User: The target is Mini-ribonuclease 3 from Peptoniphilaceae.

Target sequence: MEKDVREYFSAPQWTEDEARGQNPLVLAYIGDGVYEVFIRSKILHRKEKVSRLHRASAQHAKASAQAEIALKLEPLFTEEEAAIFKRGRNTHQKTMAKHATVADYRNATGFECLIGYLYTSGQSERLRTYFTEIERIWDDEC

The starting design is an 82-residue minibinder: SELERKQELVELIMEGTLLFIKFAKENMFPKLQVTPKHEAMMQRMRAEGLRMARAGASEHEIVARLREMLSELLETLIREAQ

Predicted structure:
């Protein structure tokens, strides 16, 4: 059976159990997309050109930037959120030629998994809390 | 089977892509429109993921490629929503 695009837009979100049991790579994929949209939304309010928007969003989306954010958010994790983050960290075990970036990739993957989990399970209030704190962190660093 | 697991992964990725587009439209870019061009881009993403699965690519390789294609789709959607 073939799905068309309009059907996908009406698809329901997953339950918490479904999202919790999901392949971490799927959660990280979704979280990456959600976070990239969030970044672009914040940068867009500064009336940047689209080409500059793409470049600026890439700087915020890179593994080292996500890892730094994740570590600063860690005090806010509930036990469940910490478990999801840890699962994501453990999924990224691919050996890299540049050993110095392994920790960043692991933490970034954990962060993306957490965001994907919160989004797909409909935990909008938690997600907004995290996005608000990330904005605060960005403001302090600028 | 391994192939079937990779095919399921690709389908879940495509489902996640649409959930993500819904998020973008509802929260950040209300003028965002999915046109036949964007539908074609998503079909190419699905086809590429399935091709990679049949070719024996790892789950990580498939997801990495689809993330690159998602970034291109996002850029186009947001650019046209401005």

What site does it occupy?

Advisor: It covers a mostly helical surface, where target Val26, Tyr29, Gly33, Val34 and Val37 form a largely nonpolar strip, with charged Asp32, Glu36 and Arg40 alongside. Binder helices 1 and 3 make most of the contacts, joined by a loop and helix 2. All structures and outcomes here are computed predictions rather than measurements, so real binding may differ.

User: With the start as the incumbent, what does F23E + L70Y do?

Advisor: Predicted affinity falls with F23E + L70Y. On binder helix 1, Phe23 rests against target Val34, Val37 and Tyr119, whereas Glu23 keeps only Val37. On helix 3, Tyr70 meets target Tyr29 as leucine does. The binder shifts and loses its backbone hydrogen bonds to Tyr119. A carboxylate probably suits this nonpolar patch poorly, though either substitution could contribute.

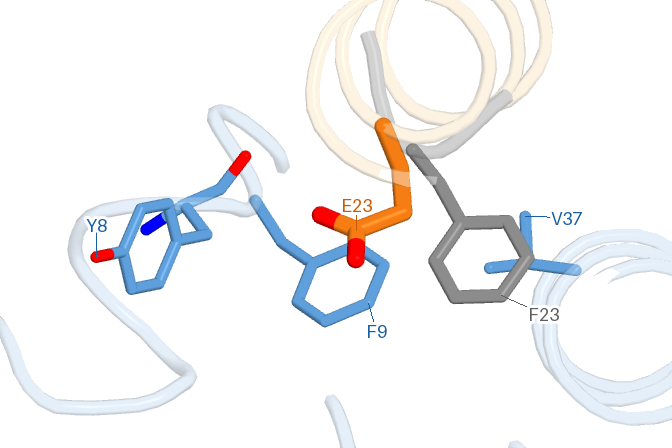
F23E near target Tyr8, Phe9 and Val37, with the old binder overlaid on the new pose, the old side chain gray, the new one orange and target residues blue. The close-ups each come from a single predicted structure, whose polar contacts are dashed; the text counts only contacts that most of the models share.

User: What about V63N?

Advisor: V63N is predicted to be deleterious. Val63, on binder helix 3, touches target Leu25 and Tyr29. Asparagine stays against Leu25 and hydrogen-bonds to its backbone but gives up Tyr29, while binder Ile13 loses target Val26. The added bond apparently does not repay the lost nonpolar contact.

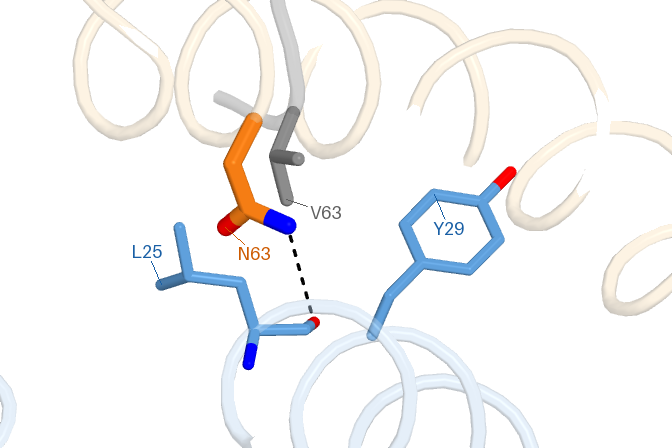
V63N beside target Leu25 and Tyr29.

User: How does L19K + F20Y fare?

Advisor: With L19K + F20Y, predicted affinity falls sharply. Both helix 1 positions keep their partners, and Lys19 adds a hydrogen bond to the backbone of target Pro12. However, binder Phe23 loses its backbone bond to target Tyr119, and binder Leu74 leaves target Val37. Burying a charge beside Tyr119, or a hydroxyl against target Gly33, Val34 and Val37, may be costly.

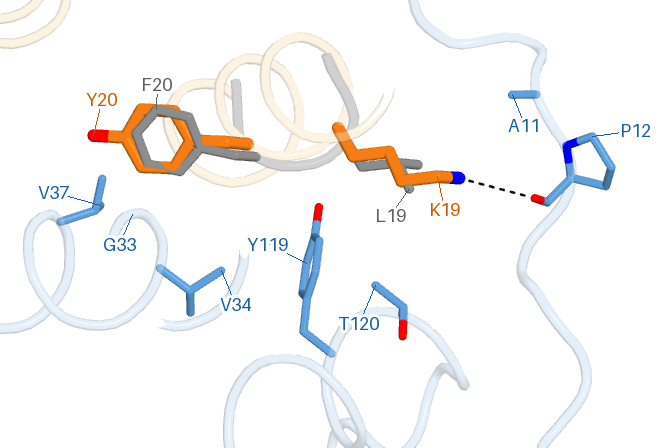
L19K + F20Y with target Pro12, Gly33, Val34, Val37 and Tyr119.

User: And F20Y + K22W?

Advisor: F20Y + K22W lowers predicted affinity. Binder Tyr20 keeps target Gly33 but trades Val34 and Val37 for Tyr29. Nearby on helix 1, Lys22 only grazes the target, whereas Trp22 lies against its Arg6 and Phe9. Binder Phe23 again loses its bond to Tyr119. That shared loss casts suspicion on Tyr20, without isolating it.

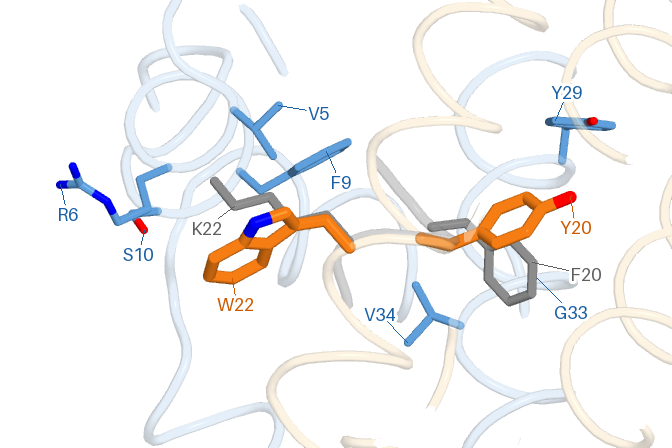
F20Y + K22W with target Arg6, Phe9, Tyr29, Gly33 and Val34.

User: What happens with E59D?

Advisor: E59D is predicted to be neutral. Glu59, on binder helix 3, skims target Asn23 and Leu25, and the shorter aspartate skims only Leu25. Binder Glu39 also loses target Val5. Keeping the same charge at the rim probably changes little that matters.

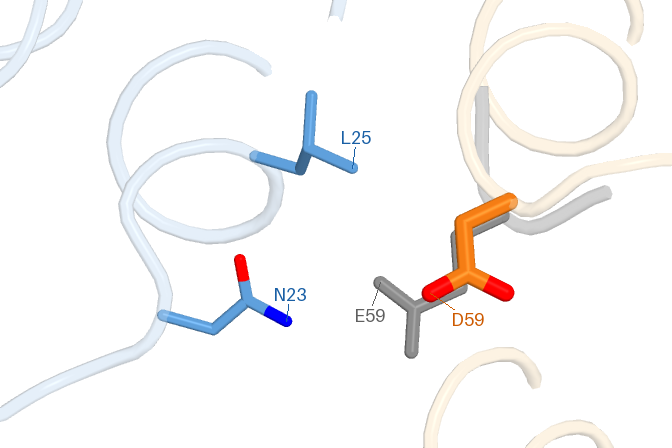
E59D near target Asn23 and Leu25.

User: What is the outcome for T17I + E75T?

Advisor: T17I + E75T is predicted to be strongly deleterious. In the incumbent, Thr17 on helix 1 hydrogen-bonds to target Tyr29, while Glu75 on helix 3 hardly reaches target Arg40 and His54. Isoleucine cannot make that bond, a possible cause, but the candidate has no reliable placement from which to read new contacts.

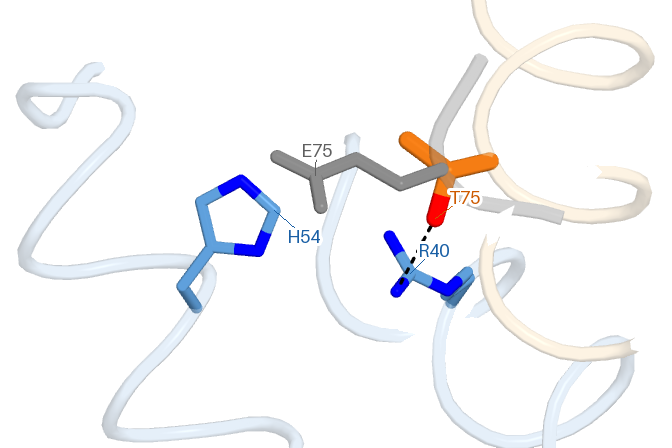
E75T with target Arg40 and His54.

User: How about A24L + F29M?

Advisor: Predicted affinity falls for A24L + F29M. Phe29, in the binder's loop, spans target Val37, Arg40, Ser41 and Leu44, while Met29 finds no lasting partner. Leu24 on helix 1 retains alanine's contact with Val37, but the binder moves, and its Phe23 loses target Val34. The missing ring or the extra bulk at position 24 could be responsible.

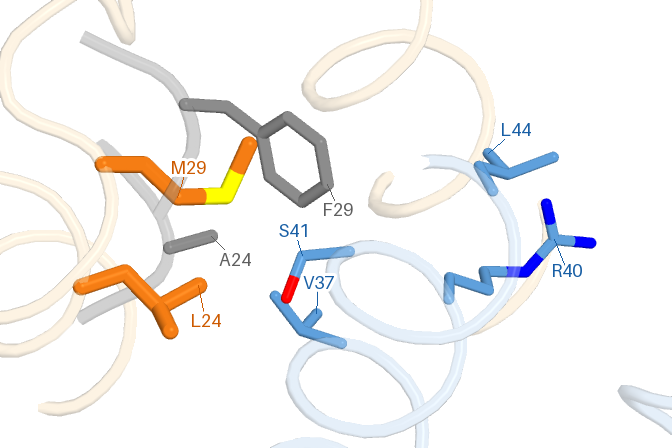
A24L + F29M with target Val37, Arg40, Ser41 and Leu44.

User: What does L12F + E75R do?

Advisor: L12F + E75R brings a large fall in predicted affinity. Leu12 on binder helix 1 normally sits against target Val26, but this candidate cannot be positioned with confidence. Phenylalanine might crowd that spot, or binder Arg75 might repel target Arg40; the two effects cannot be separated.

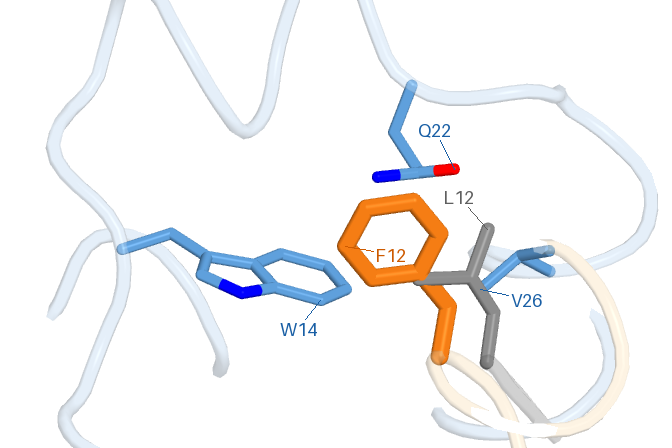
L12F with target Trp14, Gln22 and Val26.

User: And T17I alone?

Advisor: T17I by itself is predicted to be strongly deleterious, again leaving the binding arrangement uncertain. It replaces the hydroxyl that bonds to target Tyr29 with a larger nonpolar group, so a lost bond, crowding or both are plausible causes. This substitution suffices to account for the T17I + E75T result, although it does not show that E75T is harmless.

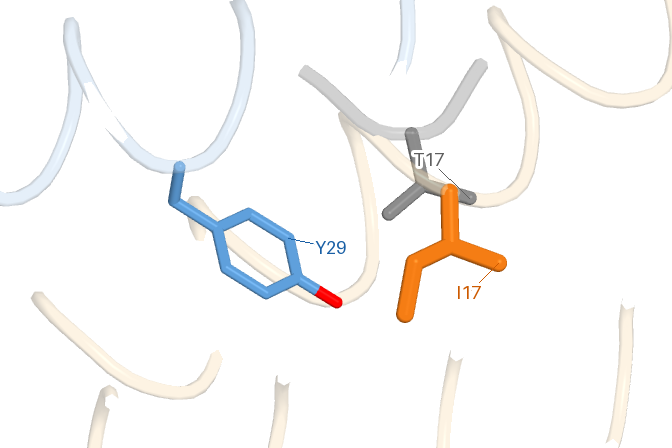
T17I beside target Tyr29.

User: How does E39M compare with the incumbent?

Advisor: Predicted affinity holds steady with E39M. On binder helix 2, both glutamate and methionine lean on target Val5, suggesting that this contact uses the side chain's carbons and does not need its charge.

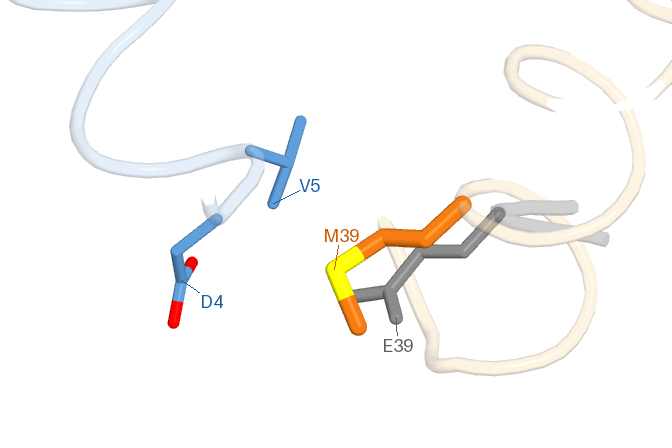
E39M near target Asp4 and Val5.

User: What about F29W + V34L?

Advisor: F29W + V34L is predicted to be neutral. In the binder's loop, Trp29 keeps target Val37, Arg40 and Leu44 but not Ser41, and Leu34 keeps target Phe9 but not Val5. Binder Leu74 and Gln82 also shed contacts. Another aromatic ring seems able to do much of Phe29's job.

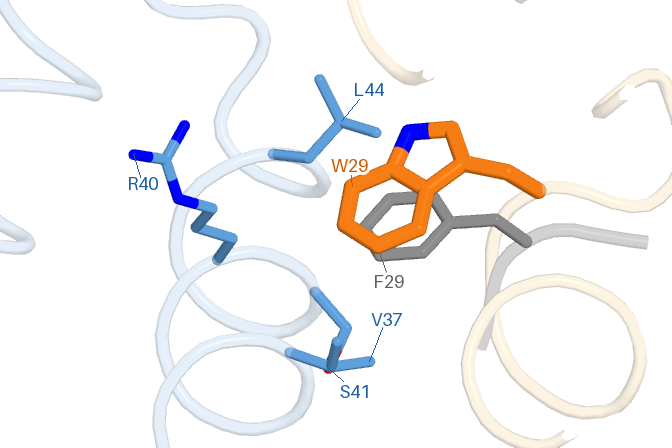
F29W with target Val37, Arg40, Ser41 and Leu44.

User: What comes of E15V?

Advisor: E15V leaves predicted affinity about level. Glu15 on binder helix 1 hydrogen-bonds to target Trp14, whereas valine settles against target Tyr8. Exchanging a polar contact for a nonpolar one appears to be an even trade here.

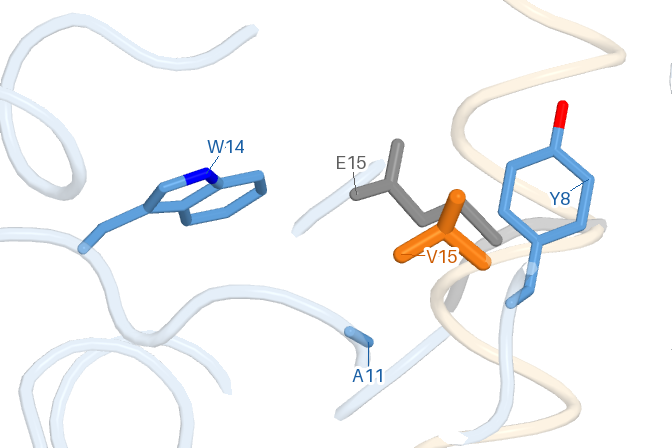
E15V with target Tyr8, Ala11 and Trp14.

User: And I13W + L74M?

Advisor: Predicted affinity falls steeply with I13W + L74M. In the incumbent, Ile13 on helix 1 fits against target Val26 and Tyr29, and Leu74 on helix 3 against target Glu36 and Val37. No dependable complex emerges for the candidate. Tryptophan may be too large for its place, though methionine cannot be cleared.

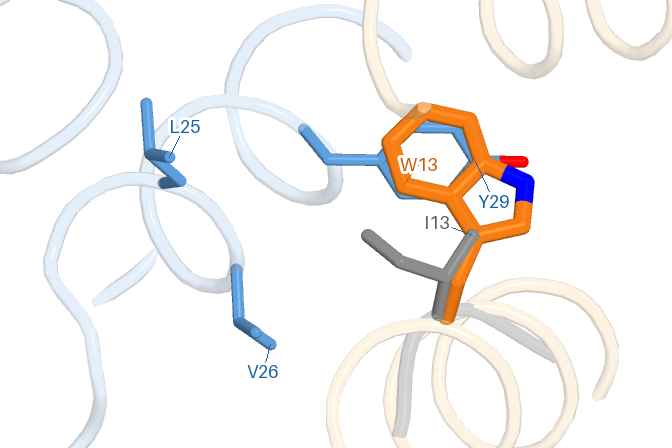
I13W near target Leu25, Val26 and Tyr29, with the candidate overlaid on the earlier design's pose.

User: How does I78D fare?

Advisor: Predicted affinity rises with I78D. Ile78, on binder helix 3, simply lies against target Arg40, whereas aspartate forms a salt bridge with it. Binder Met28 and Leu74 also gain contact with Arg40, although Met28 loses target Phe38 and binder Phe29 loses target Val37 and Ser41. Charge pairing probably outweighs those losses. This candidate becomes the incumbent, so Asp78 carries forward.

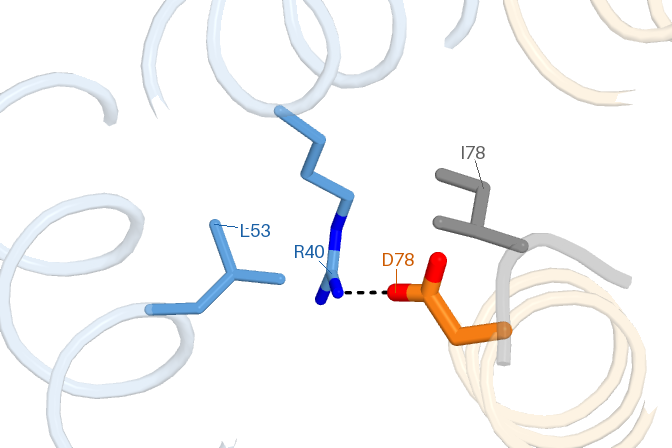
I78D with target Arg40 and Leu53.

User: What happens with L18Y + L70Y?

Advisor: L18Y + L70Y is predicted to be strongly deleterious. Leu18 on binder helix 1 contacts target Tyr8, but Tyr18 has no consistent partner. Binder Tyr70 remains on target Tyr29, while binder Phe20 exchanges target Val37 for Tyr29 and Ile30. Losing Tyr8 may matter, as may the bulk of Tyr70, which appears in two unfavorable pairs but never alone.

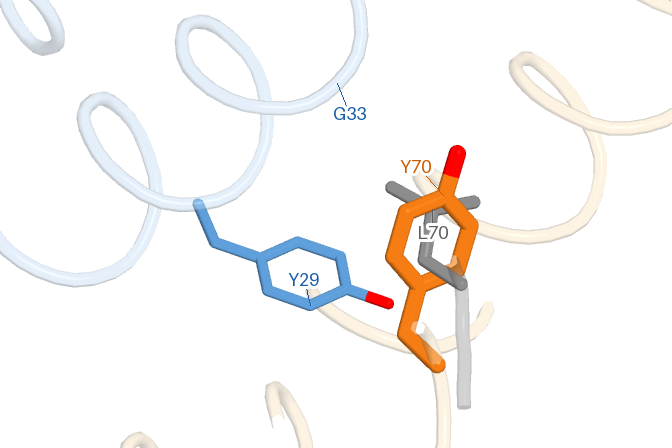
L70Y beside target Tyr29 and Gly33.

User: What about I13L + E15V?

Advisor: I13L + E15V is predicted to be beneficial. Binder Leu13 keeps isoleucine's partners, target Val26 and Tyr29, while position 15 switches from target Trp14 to Tyr8. Binder Leu66 now reaches Tyr29 too. Since E15V alone looks neutral in the starting design, leucine's different branching may be what helps, but I13L is not isolated. Both join Asp78 in the incumbent.

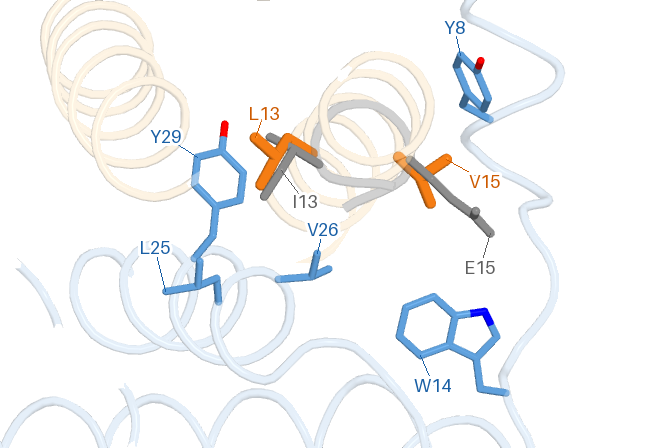
I13L + E15V with target Tyr8, Trp14, Val26 and Tyr29.

User: What does L66F + L70M do?

Advisor: Predicted affinity is essentially unchanged by L66F + L70M. Both helix 3 positions stay on target Tyr29, and Met70 extends to target Gly33. Meanwhile, binder Val63 loses Tyr29 and binder His60 loses target Gln93. Gains and losses may cancel, and the incumbent stands.

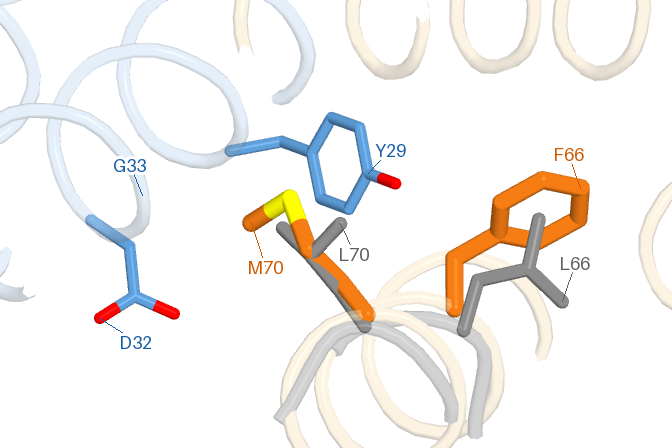
L66F + L70M with target Tyr29, Asp32 and Gly33.

User: And L12Q + F20V?

Advisor: With L12Q + F20V, predicted affinity rises. On helix 1, Gln12 preserves leucine's contact with target Val26, and Val20 meets target Ile30 and Gly33, where phenylalanine meets Gly33 and Val37. Among other adjustments, binder Ser71 gains a hydrogen bond to target Glu36, and binder Met28 and Phe29 regain target Phe38 and Ser41, while Met28 and Leu74 leave Arg40. The smaller valine may let the helices seat better, though the credit belongs to the pair. Both are kept.

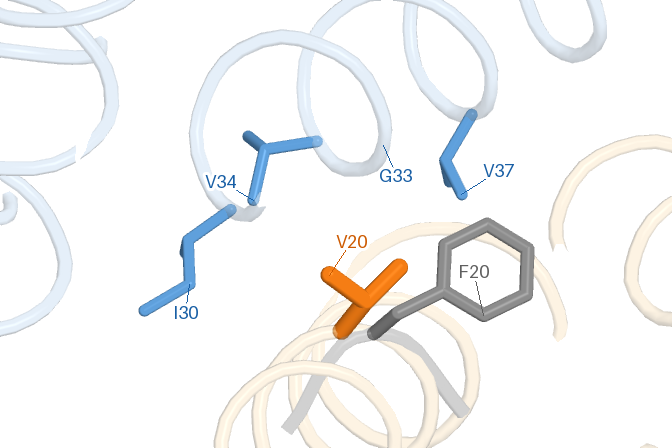
F20V with target Ile30, Gly33, Val34 and Val37.

User: Which design is best overall?

Advisor: The one carrying L12Q + I13L + E15V + F20V + I78D. Its predicted affinity is far above the start's, and its interface is modelled with confidence.

Final sequence: SELERKQELVEQLMVGTLLVIKFAKENMFPKLQVTPKHEAMMQRMRAEGLRMARAGASEHEIVARLREMLSELLETLDREAQ

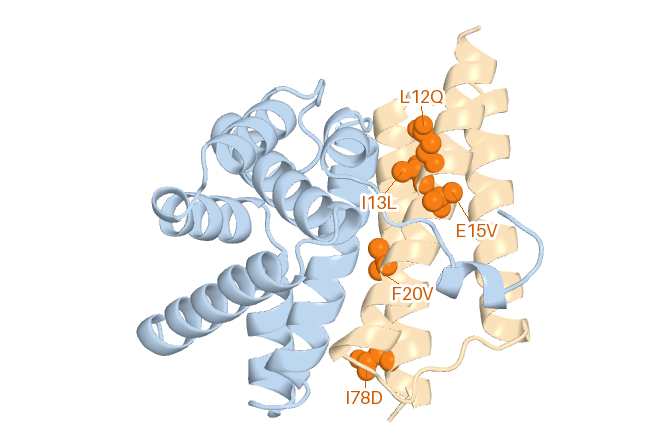
The whole final complex, with the target pale blue, the binder pale orange and side chains that differ from the start as orange spheres.

User: What does this target want from a binder?

Advisor: The predictions favor a closely fitted nonpolar face on helices 1 and 3, with a few well-placed polar groups. Single substitutions give the clearest evidence: binder Thr17 to hydrogen-bond with target Tyr29, acidic Asp78 to pair with target Arg40, and nonpolar Val63 against target Leu25. Binder Arg67 forms salt bridges with target Asp32 and Glu112 in both the starting and final designs, though no candidate tests it.

Paired substitutions suggest, less firmly, aliphatic residues at binder positions 13, 18 and 70, a compact one at 20 facing target Gly33, and aromatic rings at 23 and 29 around target Val37. Binder positions 15, 39 and 59 tolerate the changes tried.

The predictions argue against isoleucine at binder position 17 and asparagine at 63. With the caution that paired changes require, they also disfavor large rings at 12 and 13, tyrosine at 18, 20 and 70, and charges at 19 and 23.